The target is a DUF3617 family protein from Gammaproteobacteria.

Target sequence: MTRFRTIIAMSILCASAAQAEGIPVEPGLWEMTSTMTMPMLPQPRVTTVTECMQKSEISMDEFNTSEMDPACSFSTAEVDGNTLKWSFDCPVEGGTSHGEWEAVSEGDSVSGSGLITMSFQGQTMEMKMSWEGKRIGACP

Starting minibinder: NAKKEFEDFLKTLPADVSYLQKPAIARFEDEVENGMDEEDAFKMLKSLIKVYVSMHDISMSFFKKLQ

Predicted starting complex, target first:
Amino acid sequence: MTRFRTIIAMSILCASAAQAEGIPVEPGLWEMTSTMTMPMLPQPRVTTVTECMQKSEISMDEFNTSEMDPACSFSTAEVDGNTLKWSFDCPVEGGTSHGEWEAVSEGDSVSGSGLITMSFQGQTMEMKMSWEGKRIGACP
Amino acid sequence: NAKKEFEDFLKTLPADVSYLQKPAIARFEDEVENGMDEEDAFKMLKSLIKVYVSMHDISMSFFKKLQ
Repeated sequence: MTRFRTIIAMSILCASAAQAEGIPVEPGLWEMTSTMTMPMLPQPRVTTVTECMQKSEISMDEFNTSEMDPACSFSTAEVDGNTLKWSFDCPVEGGTSHGEWEAVSEGDSVSGSGLITMSFQGQTMEMKMSWEGKRIGACP
Repeated sequence: NAKKEFEDFLKTLPADVSYLQKPAIARFEDEVENGMDEEDAFKMLKSLIKVYVSMHDISMSFFKKLQ
């Protein structure tokens, strides 16, 4: 009495897809400029800072989302080569808010933009944000 | 009243966004003069400012976390 046992080793290779959660950047000293607009401001608010970047990657986790309203929801970050995209939805009193954000890195420079819309009782308001950054040297 | 509550909210803003205080008061007064209920103007503008501050904090968190 001979039994053939065919063991199909279904090794489900759980390839943990090491999905890149961010976009690559060159560490160093960076000059970052943001421009923010909103309905109550008569002119865009421009802010320039210089910071030492010790990481080689920018991801959605680099944002301090824990300081935002816990009722907010965030999309999964979308990374396509050098482009990072995400969105969020936050409830607000009397309405909702939605934000869409995109960043693109060239290694030693980065640019990004965001459009945030808020609705309140049928009225829609927009806020816009843009970033430009460039590596200007080594960290001190 | 709603205007007082809005002014009190504005006083809680961090120093790096305190430039919002005067424009926000002006917008509140303008909305009410144009017929918006004071409580609605308070809710709308408080929400708008909270969203703006969140976006500001995201920008600053981005810079700080790169260190």

All structures and binding outcomes here are computer predictions, not measurements.

## Trial 1

Binder S59 hydrogen-bonds to target W131, while L66 touches target M53 and shares a backbone hydrogen bond with Q54. Does S59->M + L66->N strengthen, weaken or preserve binding?

Result: Preserves it, by this estimate, and the starting design remains the parent sequence. M59 trades its hydrogen bond for packing against target S34 and W131. N66 keeps the backbone bond, which probably needs no particular side chain.

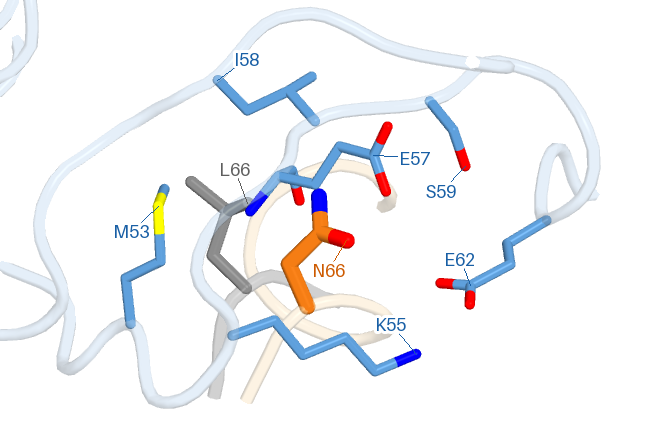
L66->N near target M53 and K55, with the old side chain gray, the new one orange and target residues blue. Only one of the repeated predictions is pictured each time, with dashes for its possible hydrogen bonds; the text goes by what most predictions agree on, which may be fewer bonds.

## Trial 2

Binder R27 touches target M40, M44 meets target F120 and M125, and I58 meets target F63 and M68. Is R27->P + M44->D + I58->K better, worse or the same as the parent sequence?

Result: Far worse, as predicted. The binder cannot be placed reliably, so its contacts are unknown. Charges against hydrophobic patches and a proline within helix 2 could each contribute.

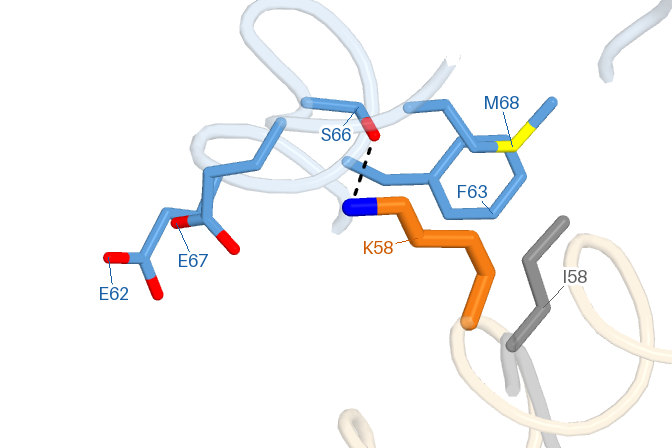
I58->K near target F63 and M68.

## Trial 3

Binder M44 rests on target F120 and M125, and S61 on target N64. How does M44->T + S61->I affect the bound state?

Result: The modelled bound state is destabilised. The binder shifts, I61 meets target F63, and T44 keeps only target F120. Threonine may be too short to span the patch.

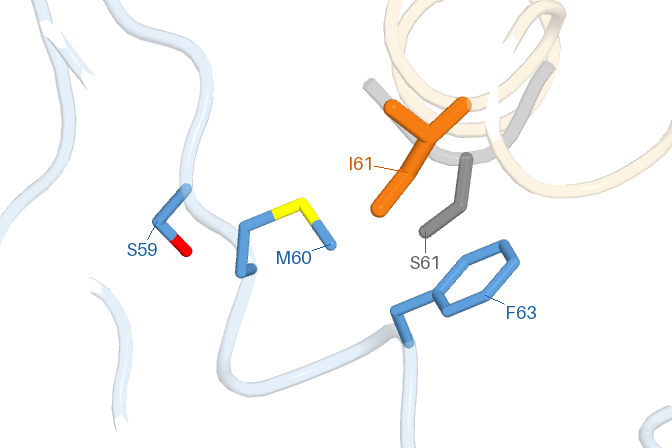
S61->I near target M60 and F63, with the old binder overlaid on the new pose.

## Trial 4

Binder L20 touches target L41, while D40 and S59 hydrogen-bond to target Q121 and W131 respectively. What is your estimate for L20->M + D40->Y + S59->Y?

Result: Predicted binding is preserved, and the parent sequence stays. M20 moves to target M38 and M40, and the tyrosines bond to the target backbone at F120 and S34. Losses elsewhere may offset these gains.

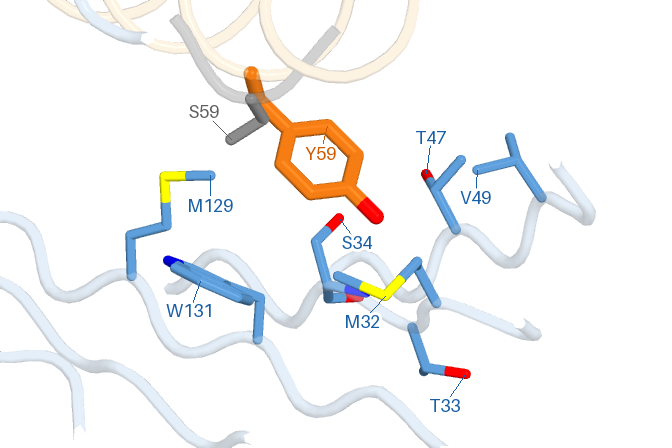
S59->Y near target S34, M129 and W131.

## Trial 5

Binder I49 lies against target M40, and L66 against target M53. How does I49->V + L66->N compare with the parent sequence?

Result: About the same in the prediction, so neither is kept. V49 still reaches target M40, and N66 touches target M53 and K55, suggesting that neither original side chain is essential.

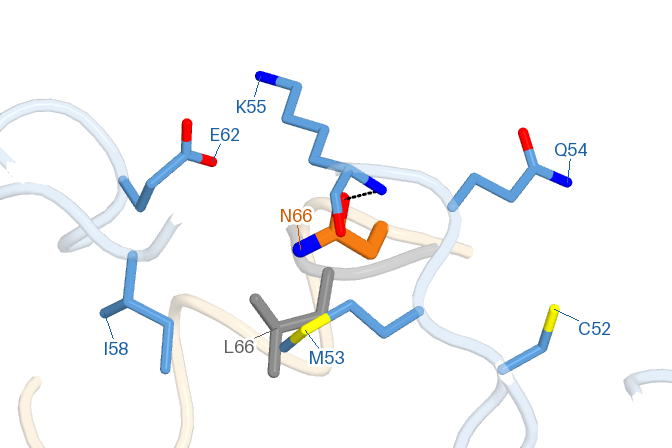
L66->N near target M53, Q54 and K55.

## Trial 6

Binder Y19 contacts target L41 and R45. Binder P23 and I49 touch target M40, which A24 only grazes. What does Y19->K + P23->V + A24->V + I49->L do to the bound state?

Result: It is predicted to be greatly destabilised. K19 and L49 make no lasting contact, and V23 moves to target P42. A looser hold on the target's M40 loop is a plausible cause.

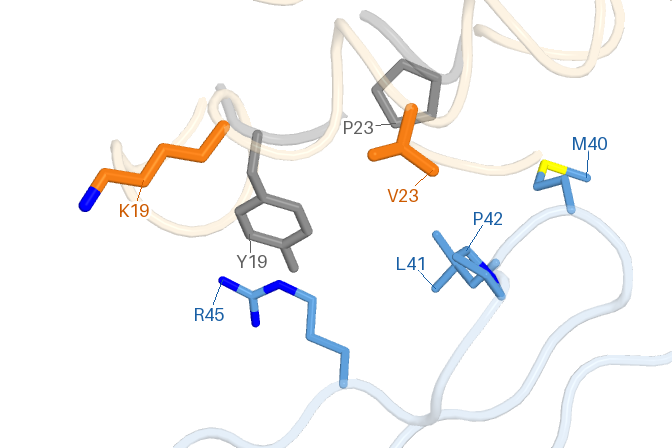
P23->V + Y19->K near target L41, P42 and R45.

## Trial 7

Binder Y19 leans on target L41 and R45, with A24 and I49 beside target M40. Would Y19->F + A24->E + I49->Y strengthen, weaken or preserve binding?

Result: Weakens it greatly, by this estimate. F19 keeps both partners and adds target M36, but the binder shifts and Y49 meets target M38. Bulk at 49, charge at 24 or the missing hydroxyl at 19 could be responsible.

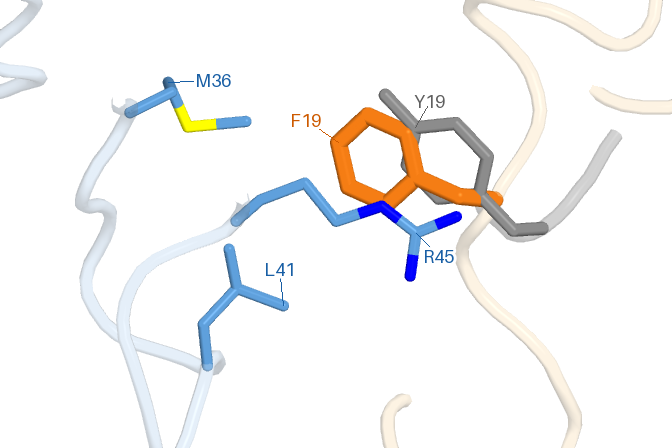
Y19->F near target M36, L41 and R45.

## Trial 8

Binder R27 touches target M40, and M55 sits among target F88, I116 and M129. Is R27->I + M55->A better, worse or the same for binding?

Result: Worse, by prediction. I27 retains target M40, but A55 reaches only target I116. Alanine probably leaves this hydrophobic pocket underfilled.

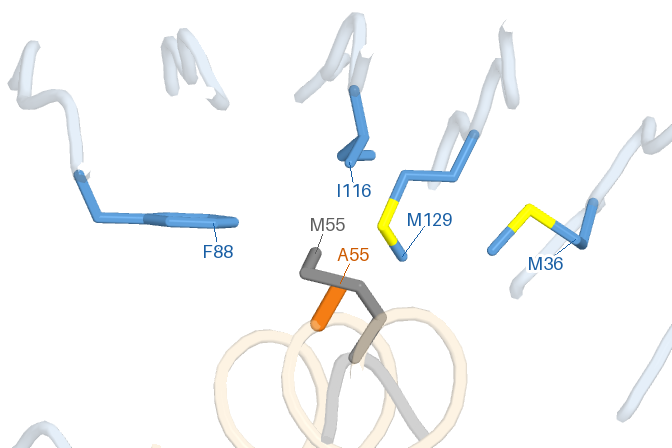
M55->A near target F88, I116 and M129.

## Trial 9

Binder M44 covers target F120 and M125, while Y52 contacts target M36, M38, L41 and M127. How would you characterise the impact of M44->I + Y52->I?

Result: The computed bound state is strongly destabilised. I44 exchanges target M125 for Q121, and I52 loses target L41. Short, branched isoleucine may fit this methionine-rich surface poorly at either position.

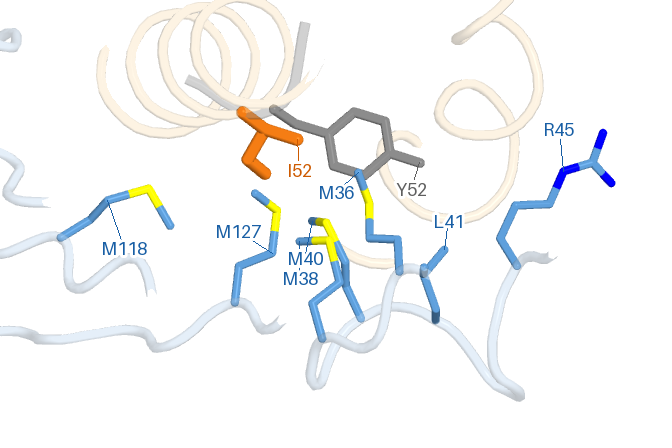
Y52->I near target M36, M38 and M127.

## Trial 10

Binder K43 touches target E93 and F120, I58 meets target F63 and M68, and S59 bonds to target W131. Does K43->I + I58->M + S59->M strengthen, weaken or preserve binding?

Result: Strengthens, by this estimate, and all three enter the parent sequence. I43 keeps the same partners, M58 reaches target F63, W86 and W101, and M59 meets target S34 and M129. Flexible methionine at 58 plausibly suits the aromatic cluster. S59->M brought no gain in trial 1, but no replacement is tested alone.

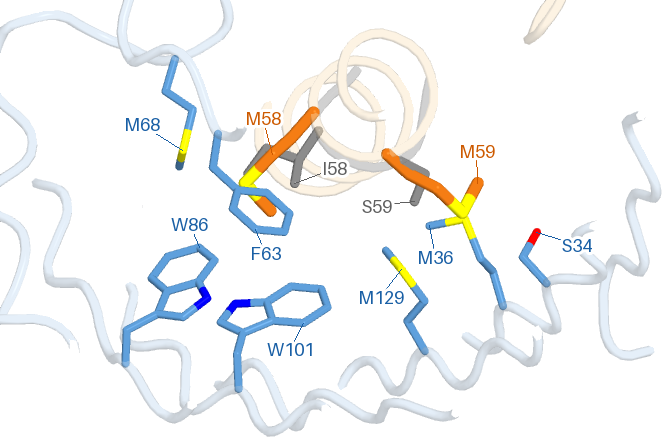
I58->M + S59->M near target W86, W101 and M129.

## Trial 11

Binder V51 touches target M127, while L66 contacts target M53, K55 and E62 and bonds to the Q54 backbone. Is V51->I + L66->Q better, worse or the same?

Result: About the same in predicted binding, so the parent sequence stands. I51 adds target M118, while Q66 keeps only target M53. The two effects may be small or may cancel.

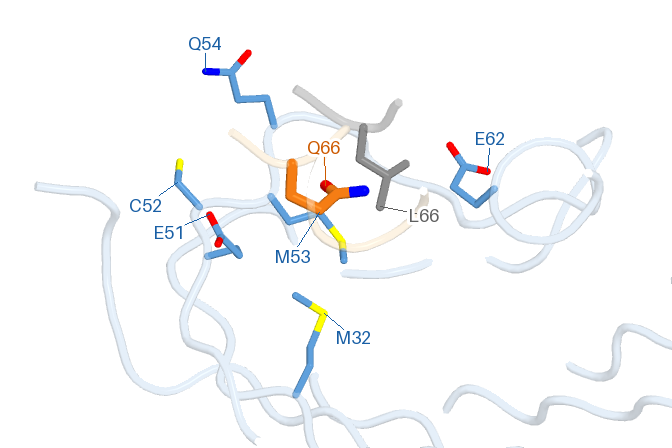
L66->Q near target M53 and Q54, with the old binder overlaid on the new pose.

## Trial 12

Binder S54 grazes target E67 and M68, and M55 now contacts target F88, W101, I116 and M129. How does S54->P + M55->N affect the bound state?

Result: The modelled bound state is stabilised, and both replacements are carried forward. N55 keeps all four neighbours and hydrogen-bonds to target W101, which may be why a polar group suits this hydrophobic pocket. P54 makes only light contact, leaving its contribution unclear.

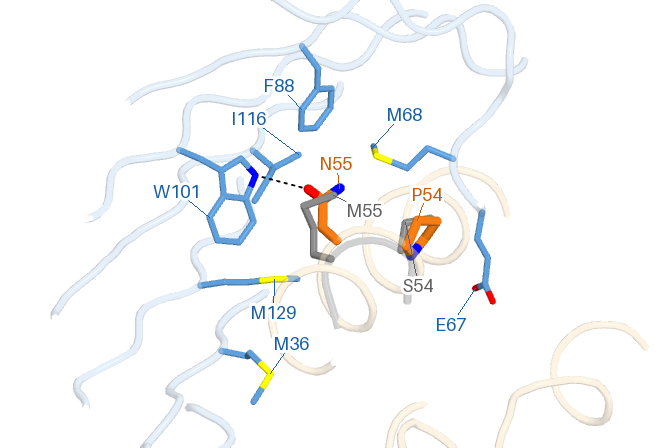
M55->N + S54->P near target E67, M68, F88 and W101.

## Trial 13

Binder L48 touches target M38, P39, M118, M125 and M127, and Y52 meets target M36, M38, M127 and M129. What is your estimate for L48->M + Y52->Q?

Result: Predicted binding weakens sharply. M48 swaps target M38 for M40, while Q52 keeps its neighbours and bonds to the target backbone at T37 and K128. Those bonds may not repay the loss of an aromatic ring among methionines.

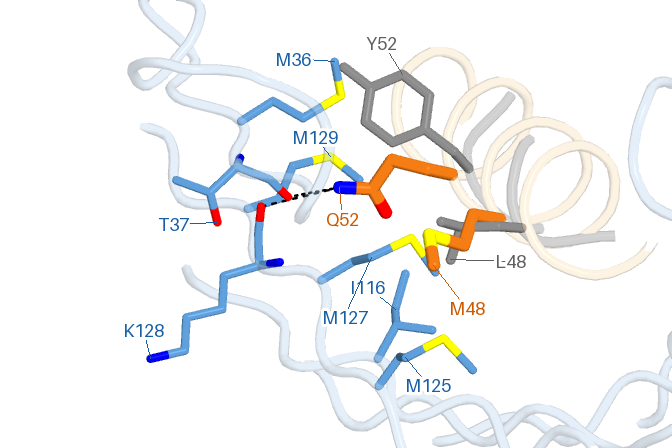
L48->M + Y52->Q near target T37, M127 and K128.

## Trial 14

Binder V51 sits against target S97, M118 and M127, and K65 against target N64. How does V51->Y + K65->S compare with the parent sequence?

Result: Far worse, as computed. Y51 turns toward target C90 and V92 and bonds to the P91 backbone, while S65 has no stable partner. Tyrosine is probably too large for valine's place beside the methionines.

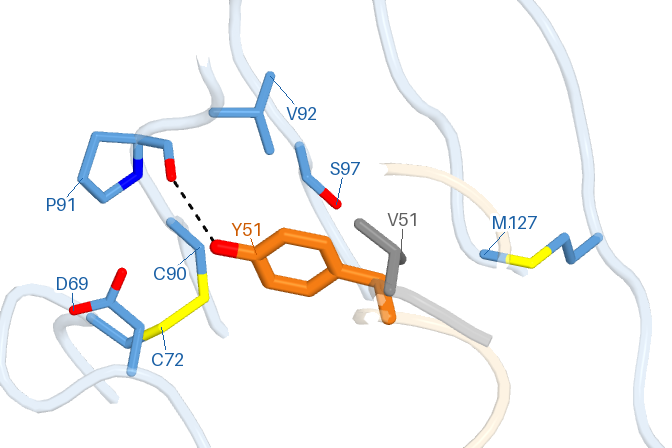
V51->Y near target C90, P91 and V92.

## Trial 15

Binder Y19 contacts target L41 and R45, while D40 touches target F120 and bonds to Q121. What does Y19->S + D40->L do to the bound state?

Result: It is predicted to be much less stable. S19 only brushes target R45, and L40 loses the hydrogen bond. Position 40 accepted tyrosine in trial 4, so the missing ring at 19 seems the likelier cause.

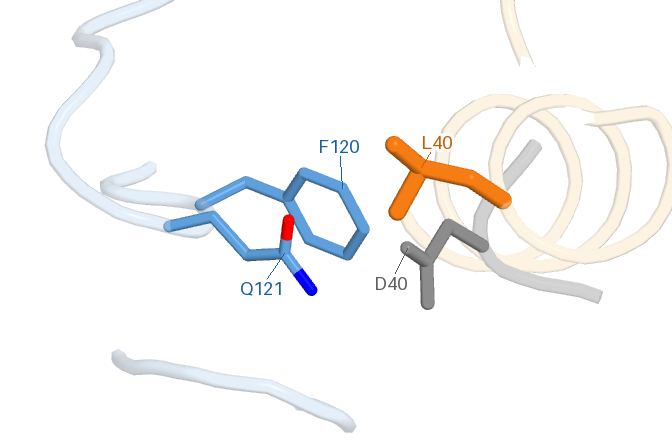
D40->L near target F120 and Q121.

## Trial 16

Binder M59 now spans target S34, M36, W101, M129 and W131, and F62 touches target I58 and F63. Would M59->G + F62->Y strengthen, weaken or preserve binding?

Result: Weakens, by this estimate. Y62 bonds to the target I58 backbone, but G59 makes little contact and N55 loses its bond to target W101. Glycine probably leaves a gap and may loosen the helix.

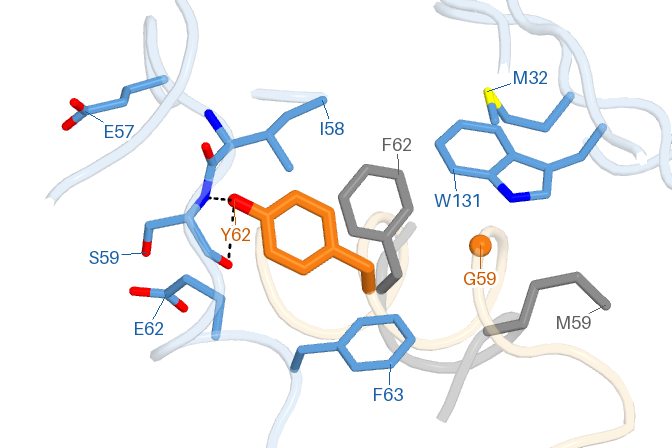
F62->Y + M59->G near target I58, F63 and W131.

## Trial 17

Binder I43 touches target E93 and F120, L45 grazes target M40, N55 bonds to target W101, and L66 to the target Q54 backbone. Is I43->S + L45->I + N55->V + L66->W better, worse or the same?

Result: Far worse for predicted binding. S43 loses target E93, and W66 loses the backbone bond. V55 occupies the same pocket but cannot hydrogen-bond to target W101, which may matter, though four replacements obscure the cause.

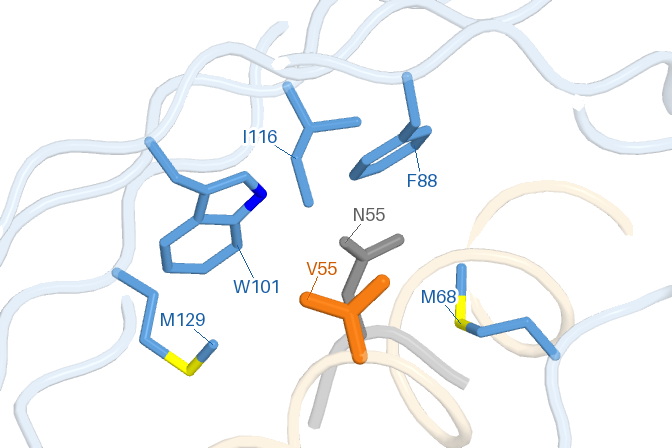
N55->V near target F88, W101 and I116.

## Trial 18

Binder Y19 rests on target L41 and R45, while R27 touches target M40 and bonds to the P39 backbone. How would you characterise the impact of Y19->Q + R27->V?

Result: The computed bound state is greatly destabilised. Q19 gains a backbone hydrogen bond with target R45 but loses L41, and V27 keeps only target M40. Losing tyrosine's broad ring is again a likely cost.

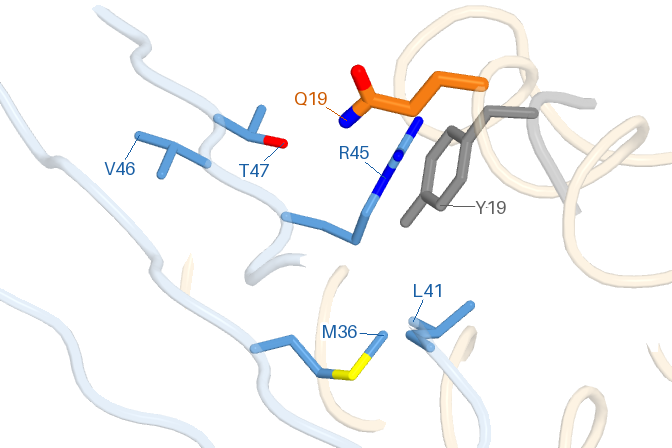
Y19->Q near target L41 and R45.

## Trial 19

Binder R27 and I49 touch target M40, H56 meets target M36, and K65 meets target N64. Does R27->S + I49->V + H56->Y + K65->P strengthen, weaken or preserve binding?

Result: Strengthens, by this estimate, and all four are kept. Y56 spans target M36 and M129, V49 retains target M40, and S27 and P65 make only glancing contact. A larger ring between methionines may help, though its effect is not isolated.

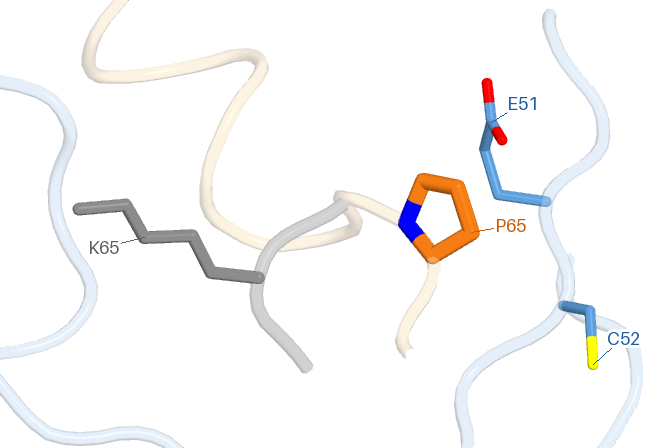
K65->P near target E51 and C52, with the old binder overlaid on the new pose.

## What the predictions favor

The best design combines trials 10, 12 and 19. It is predicted to bind far better than the start, with a confidently modelled interface.

Final sequence: NAKKEFEDFLKTLPADVSYLQKPAIASFEDEVENGMDEEDAFIMLKSLVKVYVPNYDMMMSFFKPLQ

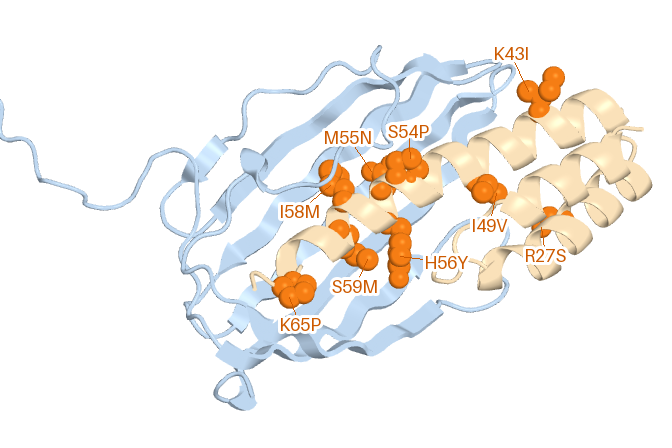
The final complex, with the target pale blue, the binder pale orange and side chains changed from the start as orange spheres.

The predictions favor a largely hydrophobic helix 3 laid across the target's methionines and aromatic rings. Binder M44, L48, V51, Y52 and Y56 cover the methionine-rich surface. Flexible M58 and M59 reach the target's tryptophans alongside binder F62 and F63, while N55 supplies a hydrogen bond to target W101. On helix 2, Y19 holds target L41 and R45.

Because replacements come in groups, single-position lessons are inferences. Every variant that replaces binder Y19, M44 or Y52 is predicted to bind worse, whereas position 66 tolerates asparagine or glutamine. The predictions favor compact aliphatic side chains at 49 and 51, and argue against tyrosine at either, alanine or valine at 55, glycine at 59, and charges at 44 or 58.